The target is a dinitrogenase iron-molybdenum cofactor biosynthesis domain-containing protein from Bacteria, and the sequence shown may be one domain of it.

Target: MKVAVTVWNNRISPLFDATRTLIILDIQHGVVNERYRVSIDCTSPFSRAANLSEMGINTLICGGVSDFFAKLIEARNIKIIPFVAGRVDEVIDAYLKNALGRKRFRMPGCGDGQSRKDRNRV
Starting binder: NEEESELDLENEEDLEEFAKSMFGVGRDQYRRNGVKDPEKFLRRFVSDVARIMGLSEKLASRVRRLVLRFYRRAQ

Here is the predicted structure of the unmutated complex.
Amino acid sequence: MKVAVTVWNNRISPLFDATRTLIILDIQHGVVNERYRVSIDCTSPFSRAANLSEMGINTLICGGVSDFFAKLIEARNIKIIPFVAGRVDEVIDAYLKNALGRKRFRMPGCGDGQSRKDRNRV
Amino acid sequence: NEEESELDLENEEDLEEFAKSMFGVGRDQYRRNGVKDPEKFLRRFVSDVARIMGLSEKLASRVRRLVLRFYRRAQ
């Protein structure tokens, strides 16, 4: 399972649409097997969504993301955990512990860091 | 230096891309939430993002002006 995290100066980038750098986690049975940094192309929305798909990304953890980009990414069966804030290492640790729902990891004044569908299915 | 490979907000193209992205995300939020005063919402949104990123006051002001310019053009 591969999880991508957006990066800005060791924090989650607040804007996916302008992000140039990802950290990719290869996770097996809740353990990070590999961790590496990649650059992504900034030229078009379609190129960016295609790059994520080609890397085999299953989940994207990011800050703010436009509805347009989110739809392109989700069409490729990539789950988005959006509007996340915090230091990359702390966010990764919280993700692995299923603790990203905590308020400290939410961007101020925005929606939650969880899927809207998950909330509707309570 | 690989740490410097991220967006360079001193670069005019990067700054404009950043502001455009921020406007797009902000617009989706004020539309979804039915905000009565979108311009006021955008000013707050820019301020909050700038604080999270640790942007200087000068840089935050430039971003704000660009975001509001995109907003006015979209009217």

The structures and outcomes below are all computed, not measured: each effect comes from comparing how strongly a structure prediction model rates the interfaces.

### D48->Y

Binder residue D48 sits on helix 3, where its short acidic side chain rests against the target's P108. What happens when a large aromatic ring replaces it?

The variant is predicted to bind better than the starting design, so Y48 is carried forward. The tyrosine reaches P14, A85 and M107 as well as P108. The binder also shifts: F18 now meets A18, F41 meets G109, and F45 trades C110 for M107, while M22 lets go of L15. A likely reason is that a broad aromatic side chain suits this largely nonpolar patch better than a small charged one.

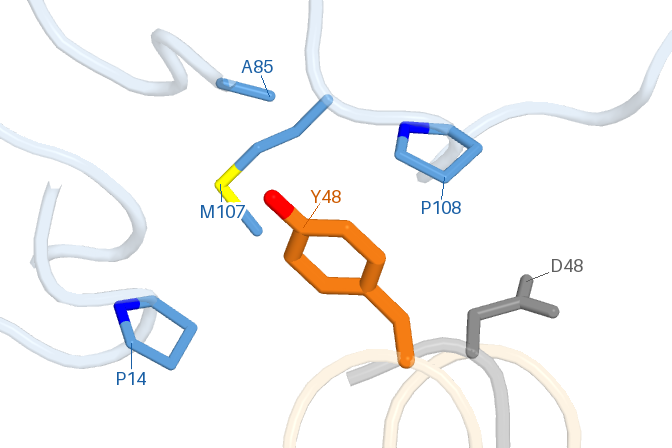
Close-up of D48->Y with target residues P14, A85, M107 and P108; the old side chain is gray, the new one orange and the target's residues blue. In every panel, a dashed line is a polar contact in that particular model; the text counts only contacts that most of the models share.

### M22->A

On helix 2 of the best design so far, M22 makes only slight contact with the target's L15. Does cutting this long side chain down to a methyl group matter?

By the model, the variant is about as likely to bind as before, and M22 stays in the best design so far. A22 still grazes L15, and the binder's F45 and V49 now touch L15 too. Since the methionine was doing little here, it probably had little to lose.

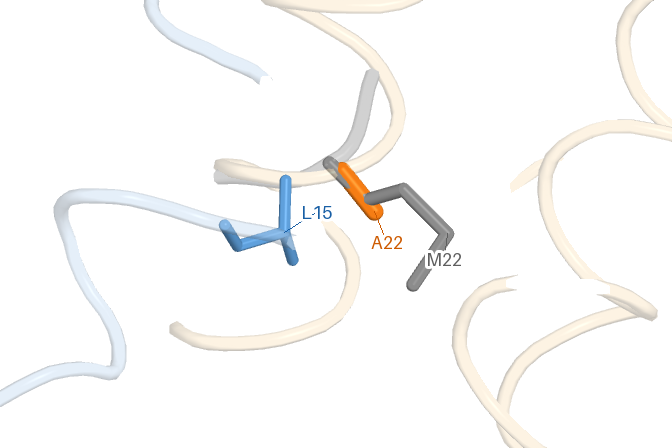
Close-up of M22->A with target residue L15.

### E4->K + F41->A + Y48->E

Three substitutions arrive together. E4, on helix 1, touches the target's N9; F41, on helix 3, touches G109 and C110; Y48 covers P14, A85, M107 and P108. What does the interface look like with a lysine, an alanine and a glutamate in their places?

This variant is predicted to bind worse, and the best design so far is unchanged. K4 only brushes R20, A41 has no steady contact, and E48 keeps a slight touch on P108. The pose moves, M22 regains L15, and I52 swaps R11 for M107. Losing two aromatic side chains probably hurts, but the trial cannot divide the blame among the three changes.

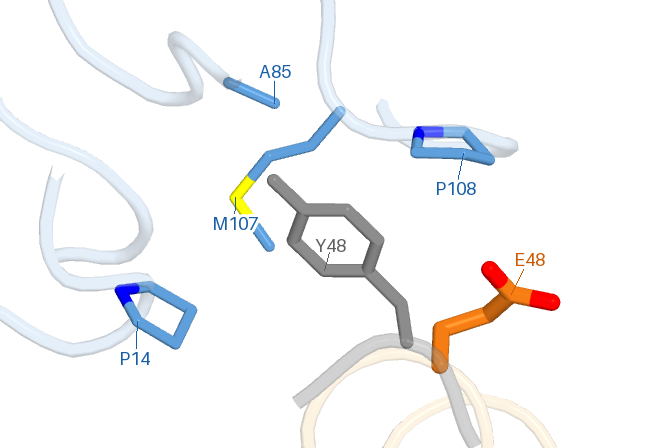
Close-up of Y48->E with target residues P14, A85, M107 and P108.

### L7->P

L7 lies in the loop after helix 1, with its side chain against the target's W8. Proline is also nonpolar, but smaller and more rigid. Is it an adequate stand-in?

Not by the model, which makes the variant less likely to bind, so L7 remains. P7 loses W8 and has only a faint contact with A18. The likely cost is the leucine's greater nonpolar reach toward the tryptophan.

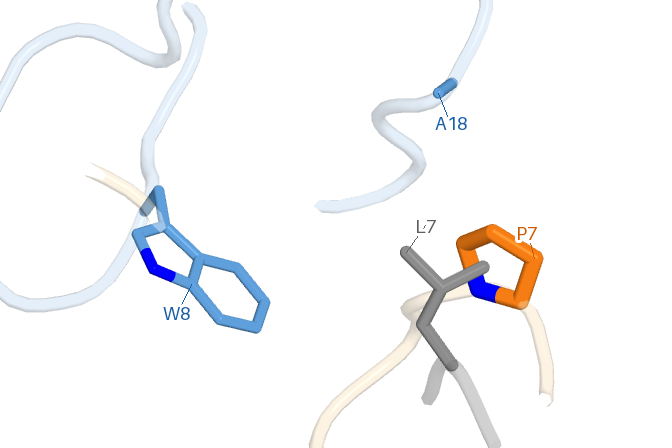
Close-up of L7->P with target residues W8 and A18.

### M22->Y

Position 22 comes up again, with M22 still lightly touching L15. This time the side chain grows into an aromatic ring. Does extra size help here?

The prediction is essentially unchanged, and M22 is kept. Y22 does make fuller contact with L15, and F45 gains C110, but the pose shifts and F18 loses A18. Those gains and losses may cancel. Together with M22->A, this suggests that the position tolerates very different sizes.

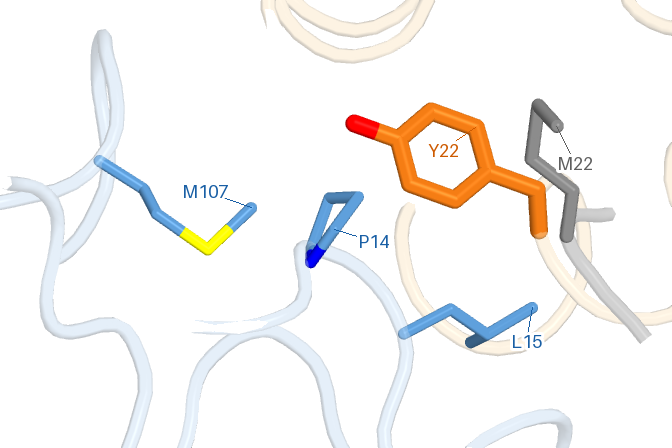
Close-up of M22->Y with target residues P14, L15 and M107.

### D28->H

D28 is on helix 2, beside the target's D67. Its side chain hydrogen-bonds to the backbone of D67, although the two acidic groups are alike in charge and close together. Nearby, the binder's R32 forms a salt bridge with D67. Would histidine, which removes the like charge, be an improvement?

The variant is predicted to bind worse, and D28 stays. On paper H28 does well: its side chain hydrogen-bonds to the backbones of V65 and D67, and it touches S66, D67 and F83. V25, however, exchanges F83 for D17, and the salt bridge from R32 disappears. The bulkier ring may be disturbing its neighbors, at a cost its own contacts don't repay.

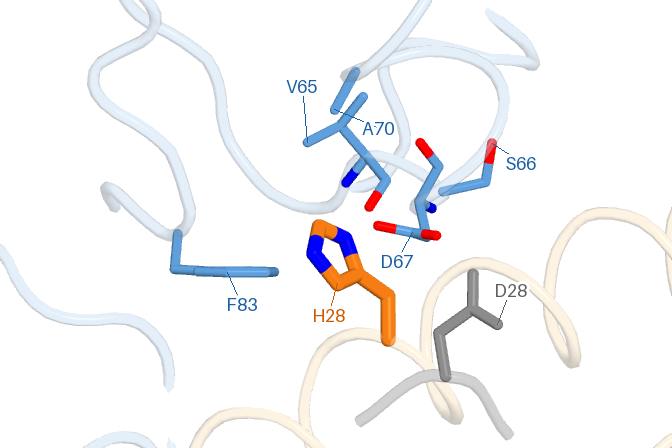
Close-up of D28->H with target residues V65, S66, D67, A70 and F83.

### E6->D

E6, on helix 1, hydrogen-bonds to the target's T21. Aspartate carries the same charge on a side chain shorter by one carbon. Does the difference in length show?

It makes no real difference to predicted binding, and E6 stays. D6 gives up T21 but forms a salt bridge with the target's R20. One polar contact replaces another, which may be why the result holds level.

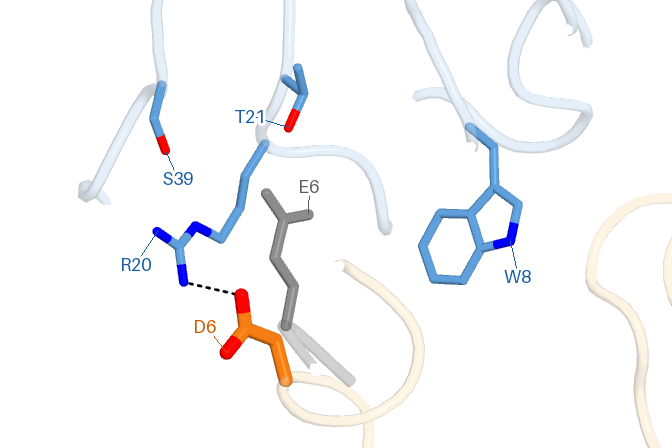
Close-up of E6->D with target residues W8, R20, T21 and S39.

### E4->Y + D28->V + N33->S

Here E4 touches N9, D28 holds the backbone of D67, and N33, also on helix 2, has no steady target contact. What if they become tyrosine, valine and serine?

The model makes this variant much less likely to bind, so none of the three is adopted. Y4 only skims N9, V28 touches S66 and F83 but has lost the hydrogen bond, and S33 lightly meets G109. As the pose shifts, R31 takes over the salt bridge to D67 from R32, M22 and V49 reach L15, V25 loses F83, and Y48 loses P14. Valine cannot hydrogen-bond through its side chain, a plausible part of the loss, though the three changes are not separated.

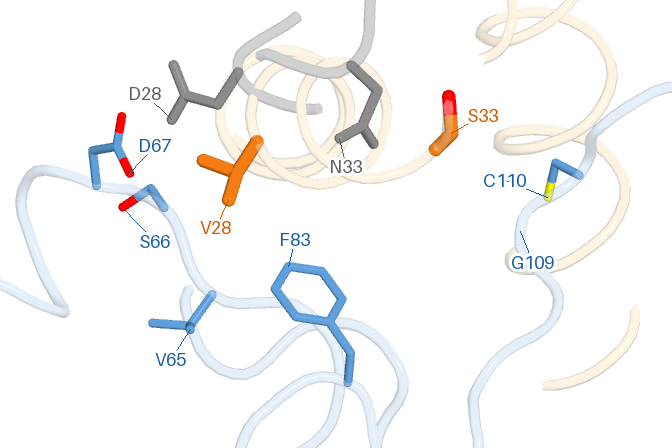
Close-up of D28->V and N33->S with target residues V65, S66, D67, F83, G109 and C110.

### D28->S

Serine is small, uncharged and still able to hydrogen-bond. In place of D28, it would remove the like charge next to D67 without adding bulk. Is that enough?

Predicted binding falls steeply, and D28 stays again. Yet S28 keeps the hydrogen bond to the backbone of D67 and touches both S66 and D67; the only listed loss is F18's contact with A18. The contacts don't explain so large a drop. What can be said is that the hydrogen bond alone does not make serine an equal of aspartate here.

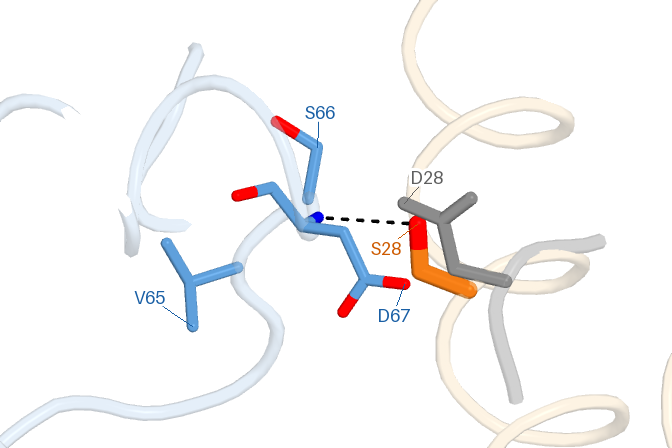
Close-up of D28->S with target residues V65, S66 and D67.

### V25->R

V25 is near the middle of helix 2 and touches five target residues: L15, G64, V65, S66 and F83. Arginine is much longer and positively charged, and the target's D17 is not far away. Could a new salt bridge pay for the swap?

It does form, and R25 still touches all five residues, but the variant is predicted to bind far worse. V25 remains. The pose shifts, and V49 picks up L15. A long charged side chain is probably a poor match for a mostly nonpolar site, even with an acidic partner in reach.

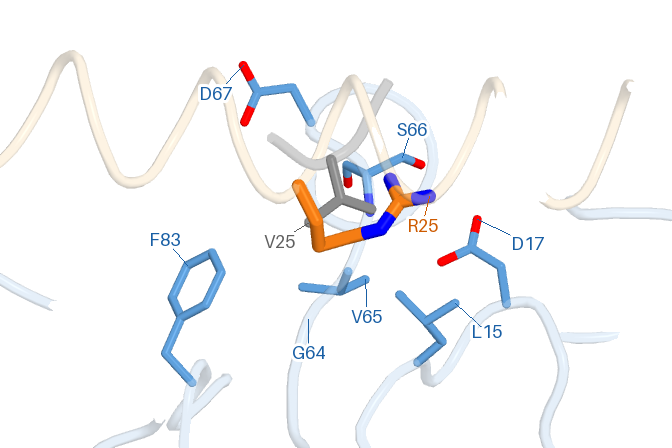
Close-up of V25->R with target residues L15, D17, G64, V65, S66, D67 and F83.

### M22->Q + D28->Q + F45->Y

This variant puts glutamine at two helix 2 positions, M22 (slight contact with L15) and D28 (bound to the backbone of D67). On helix 3, F45, which touches M107, gains a hydroxyl group as tyrosine. How does the set fare?

It is much less likely to bind, by the model, and the best design so far stands. Q22 touches L15 and D17, and Y45 reaches G64, F83 and M107, but Q28 has no steady contact at all. The binder moves, bringing N33 and F41 to F83 while V25 loses L15 and G64 and F18 loses A18. The empty place at 28 is a likely contributor, though not an isolated one.

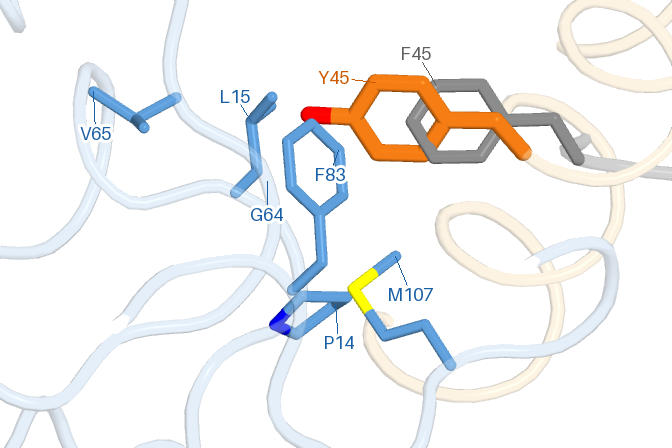
Close-up of F45->Y with target residues P14, L15, G64, V65, F83 and M107.

### F18->I + V25->Y + I52->W

All three positions are nonpolar and stay largely so. F18 touches L15 and A18, V25 covers its five residues, and I52, on helix 3, touches R11 and P14. Can the shapes be exchanged this freely?

The predicted loss is large, and nothing is carried forward. The model no longer settles on a reliable placement for the binder, so there are no new contacts to interpret. Two larger aromatic side chains may not fit where valine and isoleucine did, but the trial cannot say which substitution matters most.

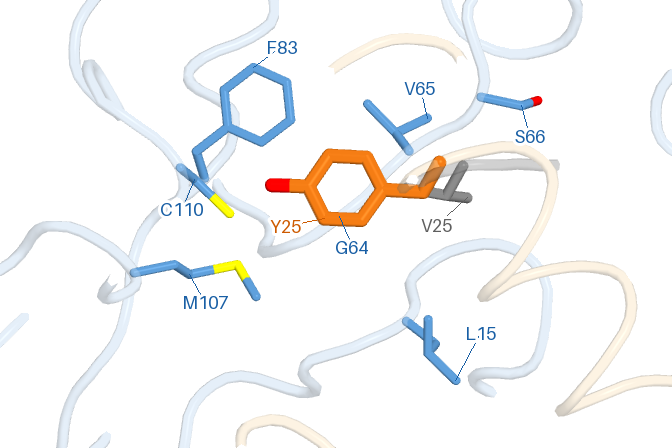
Close-up of V25->Y with target residues L15, G64, V65, S66, F83, M107 and C110.

### V25->L

Leucine is the mildest change yet at position 25: still nonpolar, and just one carbon larger than valine. Does V25's site notice?

Strongly, it seems: the variant is predicted to bind far worse, and V25 is retained. L25 touches only V65 and S66. V49 and M53 gain L15, but F18 loses A18, and the binder's R51 ends up near the target's R11, like charge facing like. With arginine and leucine each failing alone, the site appears to be selective for size as well as polarity.

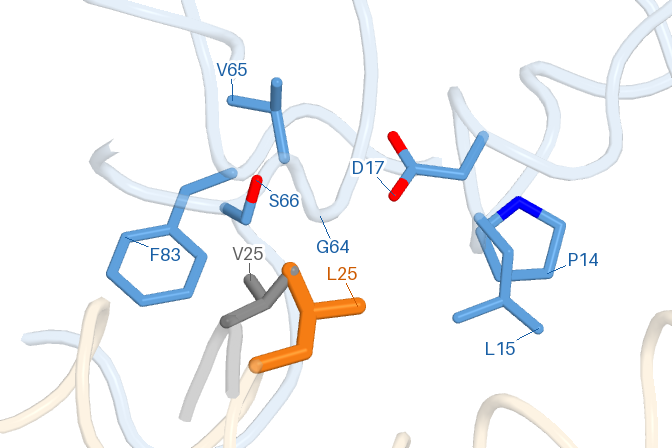
Close-up of V25->L with target residues P14, L15, D17, G64, V65, S66 and F83.

### E3->G

E3 is near the start of helix 1 and touches the target's W8. Glycine removes the side chain entirely. How much was it worth?

Very little, apparently, since predicted binding is about the same. E3 stays in the best design so far. G3 has no steady target contact, so the glutamate's touch on W8 probably contributed little.

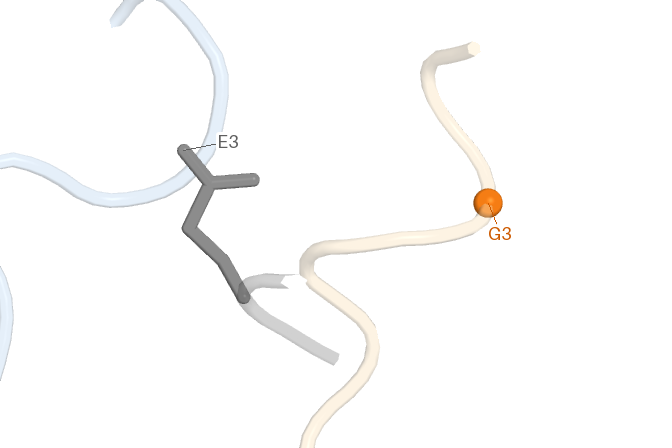
Close-up of E3->G, with the old binder laid onto the new pose; no target residue is close enough to be drawn.

### E6->R

E6 hydrogen-bonds to T21. Arginine reverses its charge and lengthens it. Is the acid needed?

The model sees no meaningful change, and E6 is kept. R6 loses T21 and just grazes W8. As aspartate was also neutral here, this position seems forgiving in the present design, and the T21 hydrogen bond is probably not decisive.

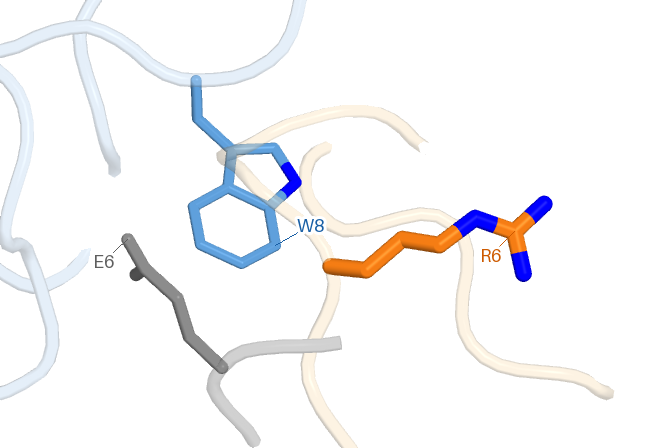
Close-up of E6->R, with the old binder laid onto the new pose and target residue W8.

### E3->L + M22->A + G54->E

Now E3 (touching W8) becomes leucine, M22 (slightly touching L15) becomes alanine, and G54, in a loop near helix 3 with no steady contact, becomes glutamate. What do they do together?

This variant is predicted to bind better, and all three substitutions join Y48 in the best design so far. L3 touches N9 and T21, A22 still grazes L15, and E54 lightly meets N9; F41 loses G109. M22->A was neutral alone, so the gain more likely involves E3->L, G54->E or the combination. L3's nonpolar contact is a reasonable candidate, but it is not isolated.

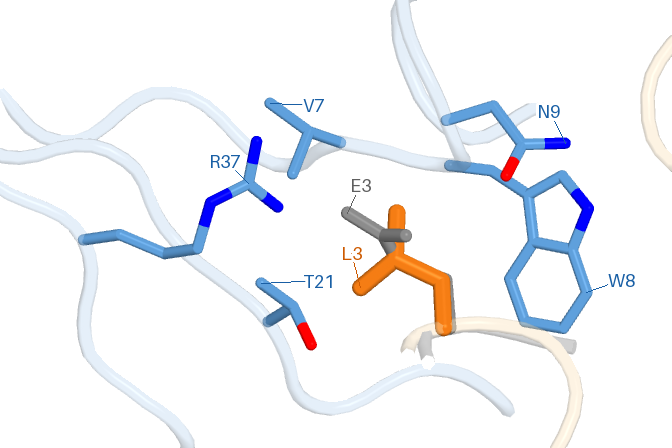
Close-up of E3->L with target residues V7, W8, N9, T21 and R37.

### N1->P + S5->G + L7->P

At the start of the chain, N1 slightly touches N9, S5 has no steady contact, and L7 rests on W8. Proline at 7 was worse on its own in the earlier design. What does it do here, in this company?

Predicted binding is about level with the best design so far, which stays as it is. P1 has no steady contact, G5 brushes R20, and P7 again has only a light touch on A18. Elsewhere, E4 forms a hydrogen bond through its own backbone to S39, E6's side chain bonds to the backbone of T21, and F45 reaches L15. These gains may offset the loss of L7.

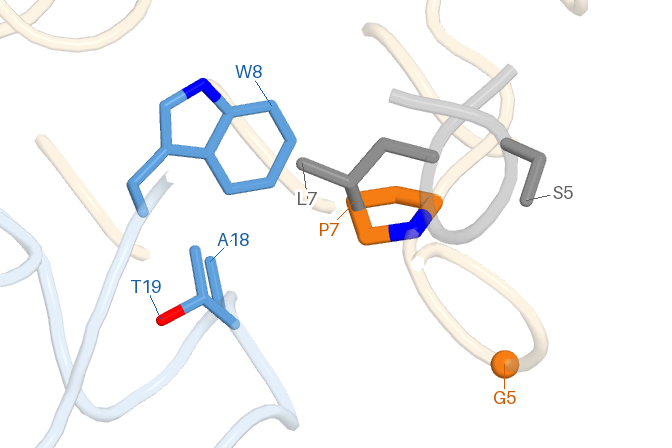
Close-up of L7->P and S5->G with target residues W8, A18 and T19.

### L7->V + F41->G + E54->R

L7 touches W8, F41 lightly touches G109 and C110, and E54 lightly touches N9. Do a shorter nonpolar side chain, no side chain and a reversed charge serve as well?

The variant is predicted to bind worse, so the best design so far holds. V7 has slight contact with W8 and A18, G41 lightly meets G109, C110 and G111, and R54 has none that lasts. Q29 gains C110, but M53's backbone loses its hydrogen bond to W8. Reduced nonpolar contact is a plausible cause, shared among the changes.

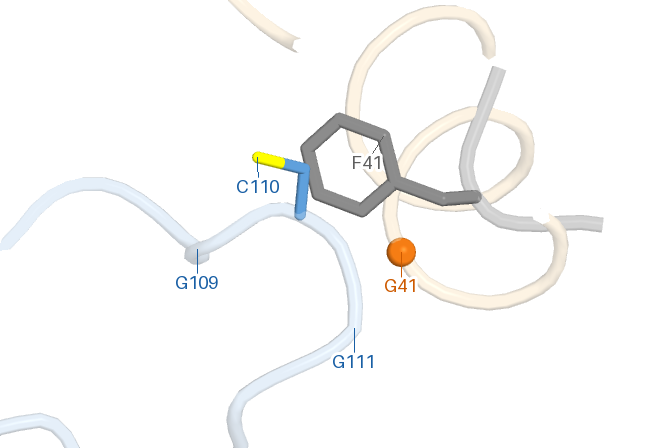
Close-up of F41->G with target residues G109, C110 and G111.

### L3->E + Y48->D + E54->G

These substitutions restore the starting residues at three positions, leaving only A22 different from the start. L3 touches N9 and T21, Y48 touches P14, M107 and P108, and E54 grazes N9. Are they still needed?

By the model, the variant is less likely to bind, so they stay. E3 and G54 have no steady contacts, and D48 reaches only P108. The pose shifts: E6 loses R20, including a hydrogen bond to its backbone, and L7 loses W8, while V49 gains L15. Giving up Y48's wider contact fits the earlier results there, although the three reversals are not separated.

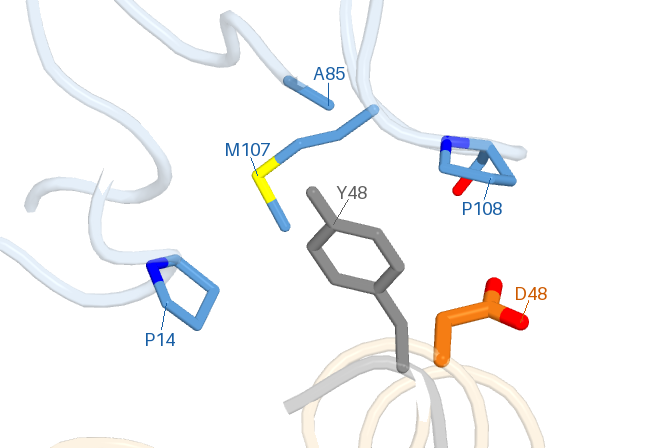
Close-up of Y48->D with target residues P14, A85, M107 and P108.

### The design that results

The overall best is the design carrying E3->L + M22->A + D48->Y + G54->E. It is predicted to bind far better than the starting design, and the model is confident in its interface.

Final binder: NELESELDLENEEDLEEFAKSAFGVGRDQYRRNGVKDPEKFLRRFVSYVARIMELSEKLASRVRRLVLRFYRRAQ

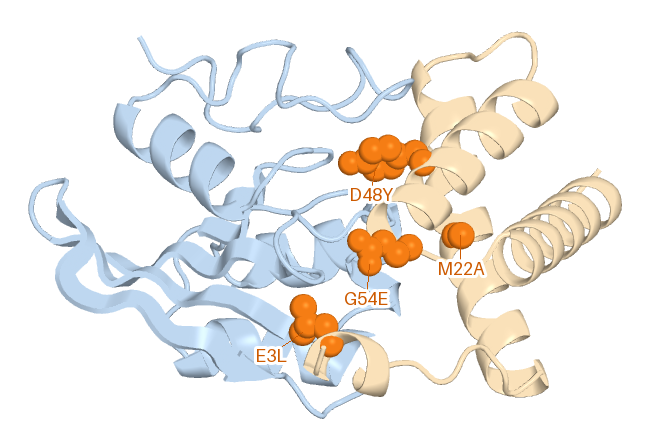
The whole final complex, with the target pale blue, the binder pale orange, and the side chains that differ from the start as orange spheres.

### What this target wants from a binder

The predictions favor a compact nonpolar side chain in the middle of helix 2, against L15, G64, V65, S66 and F83. Valine at 25 is the best found; leucine and arginine each cost a great deal alone, so avoid added length or charge. Close by, they favor aspartate at 28, beside D67. Serine and histidine are worse even though they keep a hydrogen bond to the D67 backbone, so that bond is not the whole story.

On helix 3, position 48 favors a broad aromatic side chain over P14, M107 and P108. Tyrosine helped alone, and both variants that put an acid there did worse, though in company. F18, F41, F45 and I52 also offer nonpolar contact, but they were changed only within groups, so keeping them is the cautious choice.

At the W8 end, leucine at 7 is favored, with some doubt: proline was worse alone but neutral in a group. Leucine at 3 and glutamate at 54 came in with a gain that cannot be divided between them. Positions 6 and 22 are tolerant to single changes, which leaves them freer for other design needs.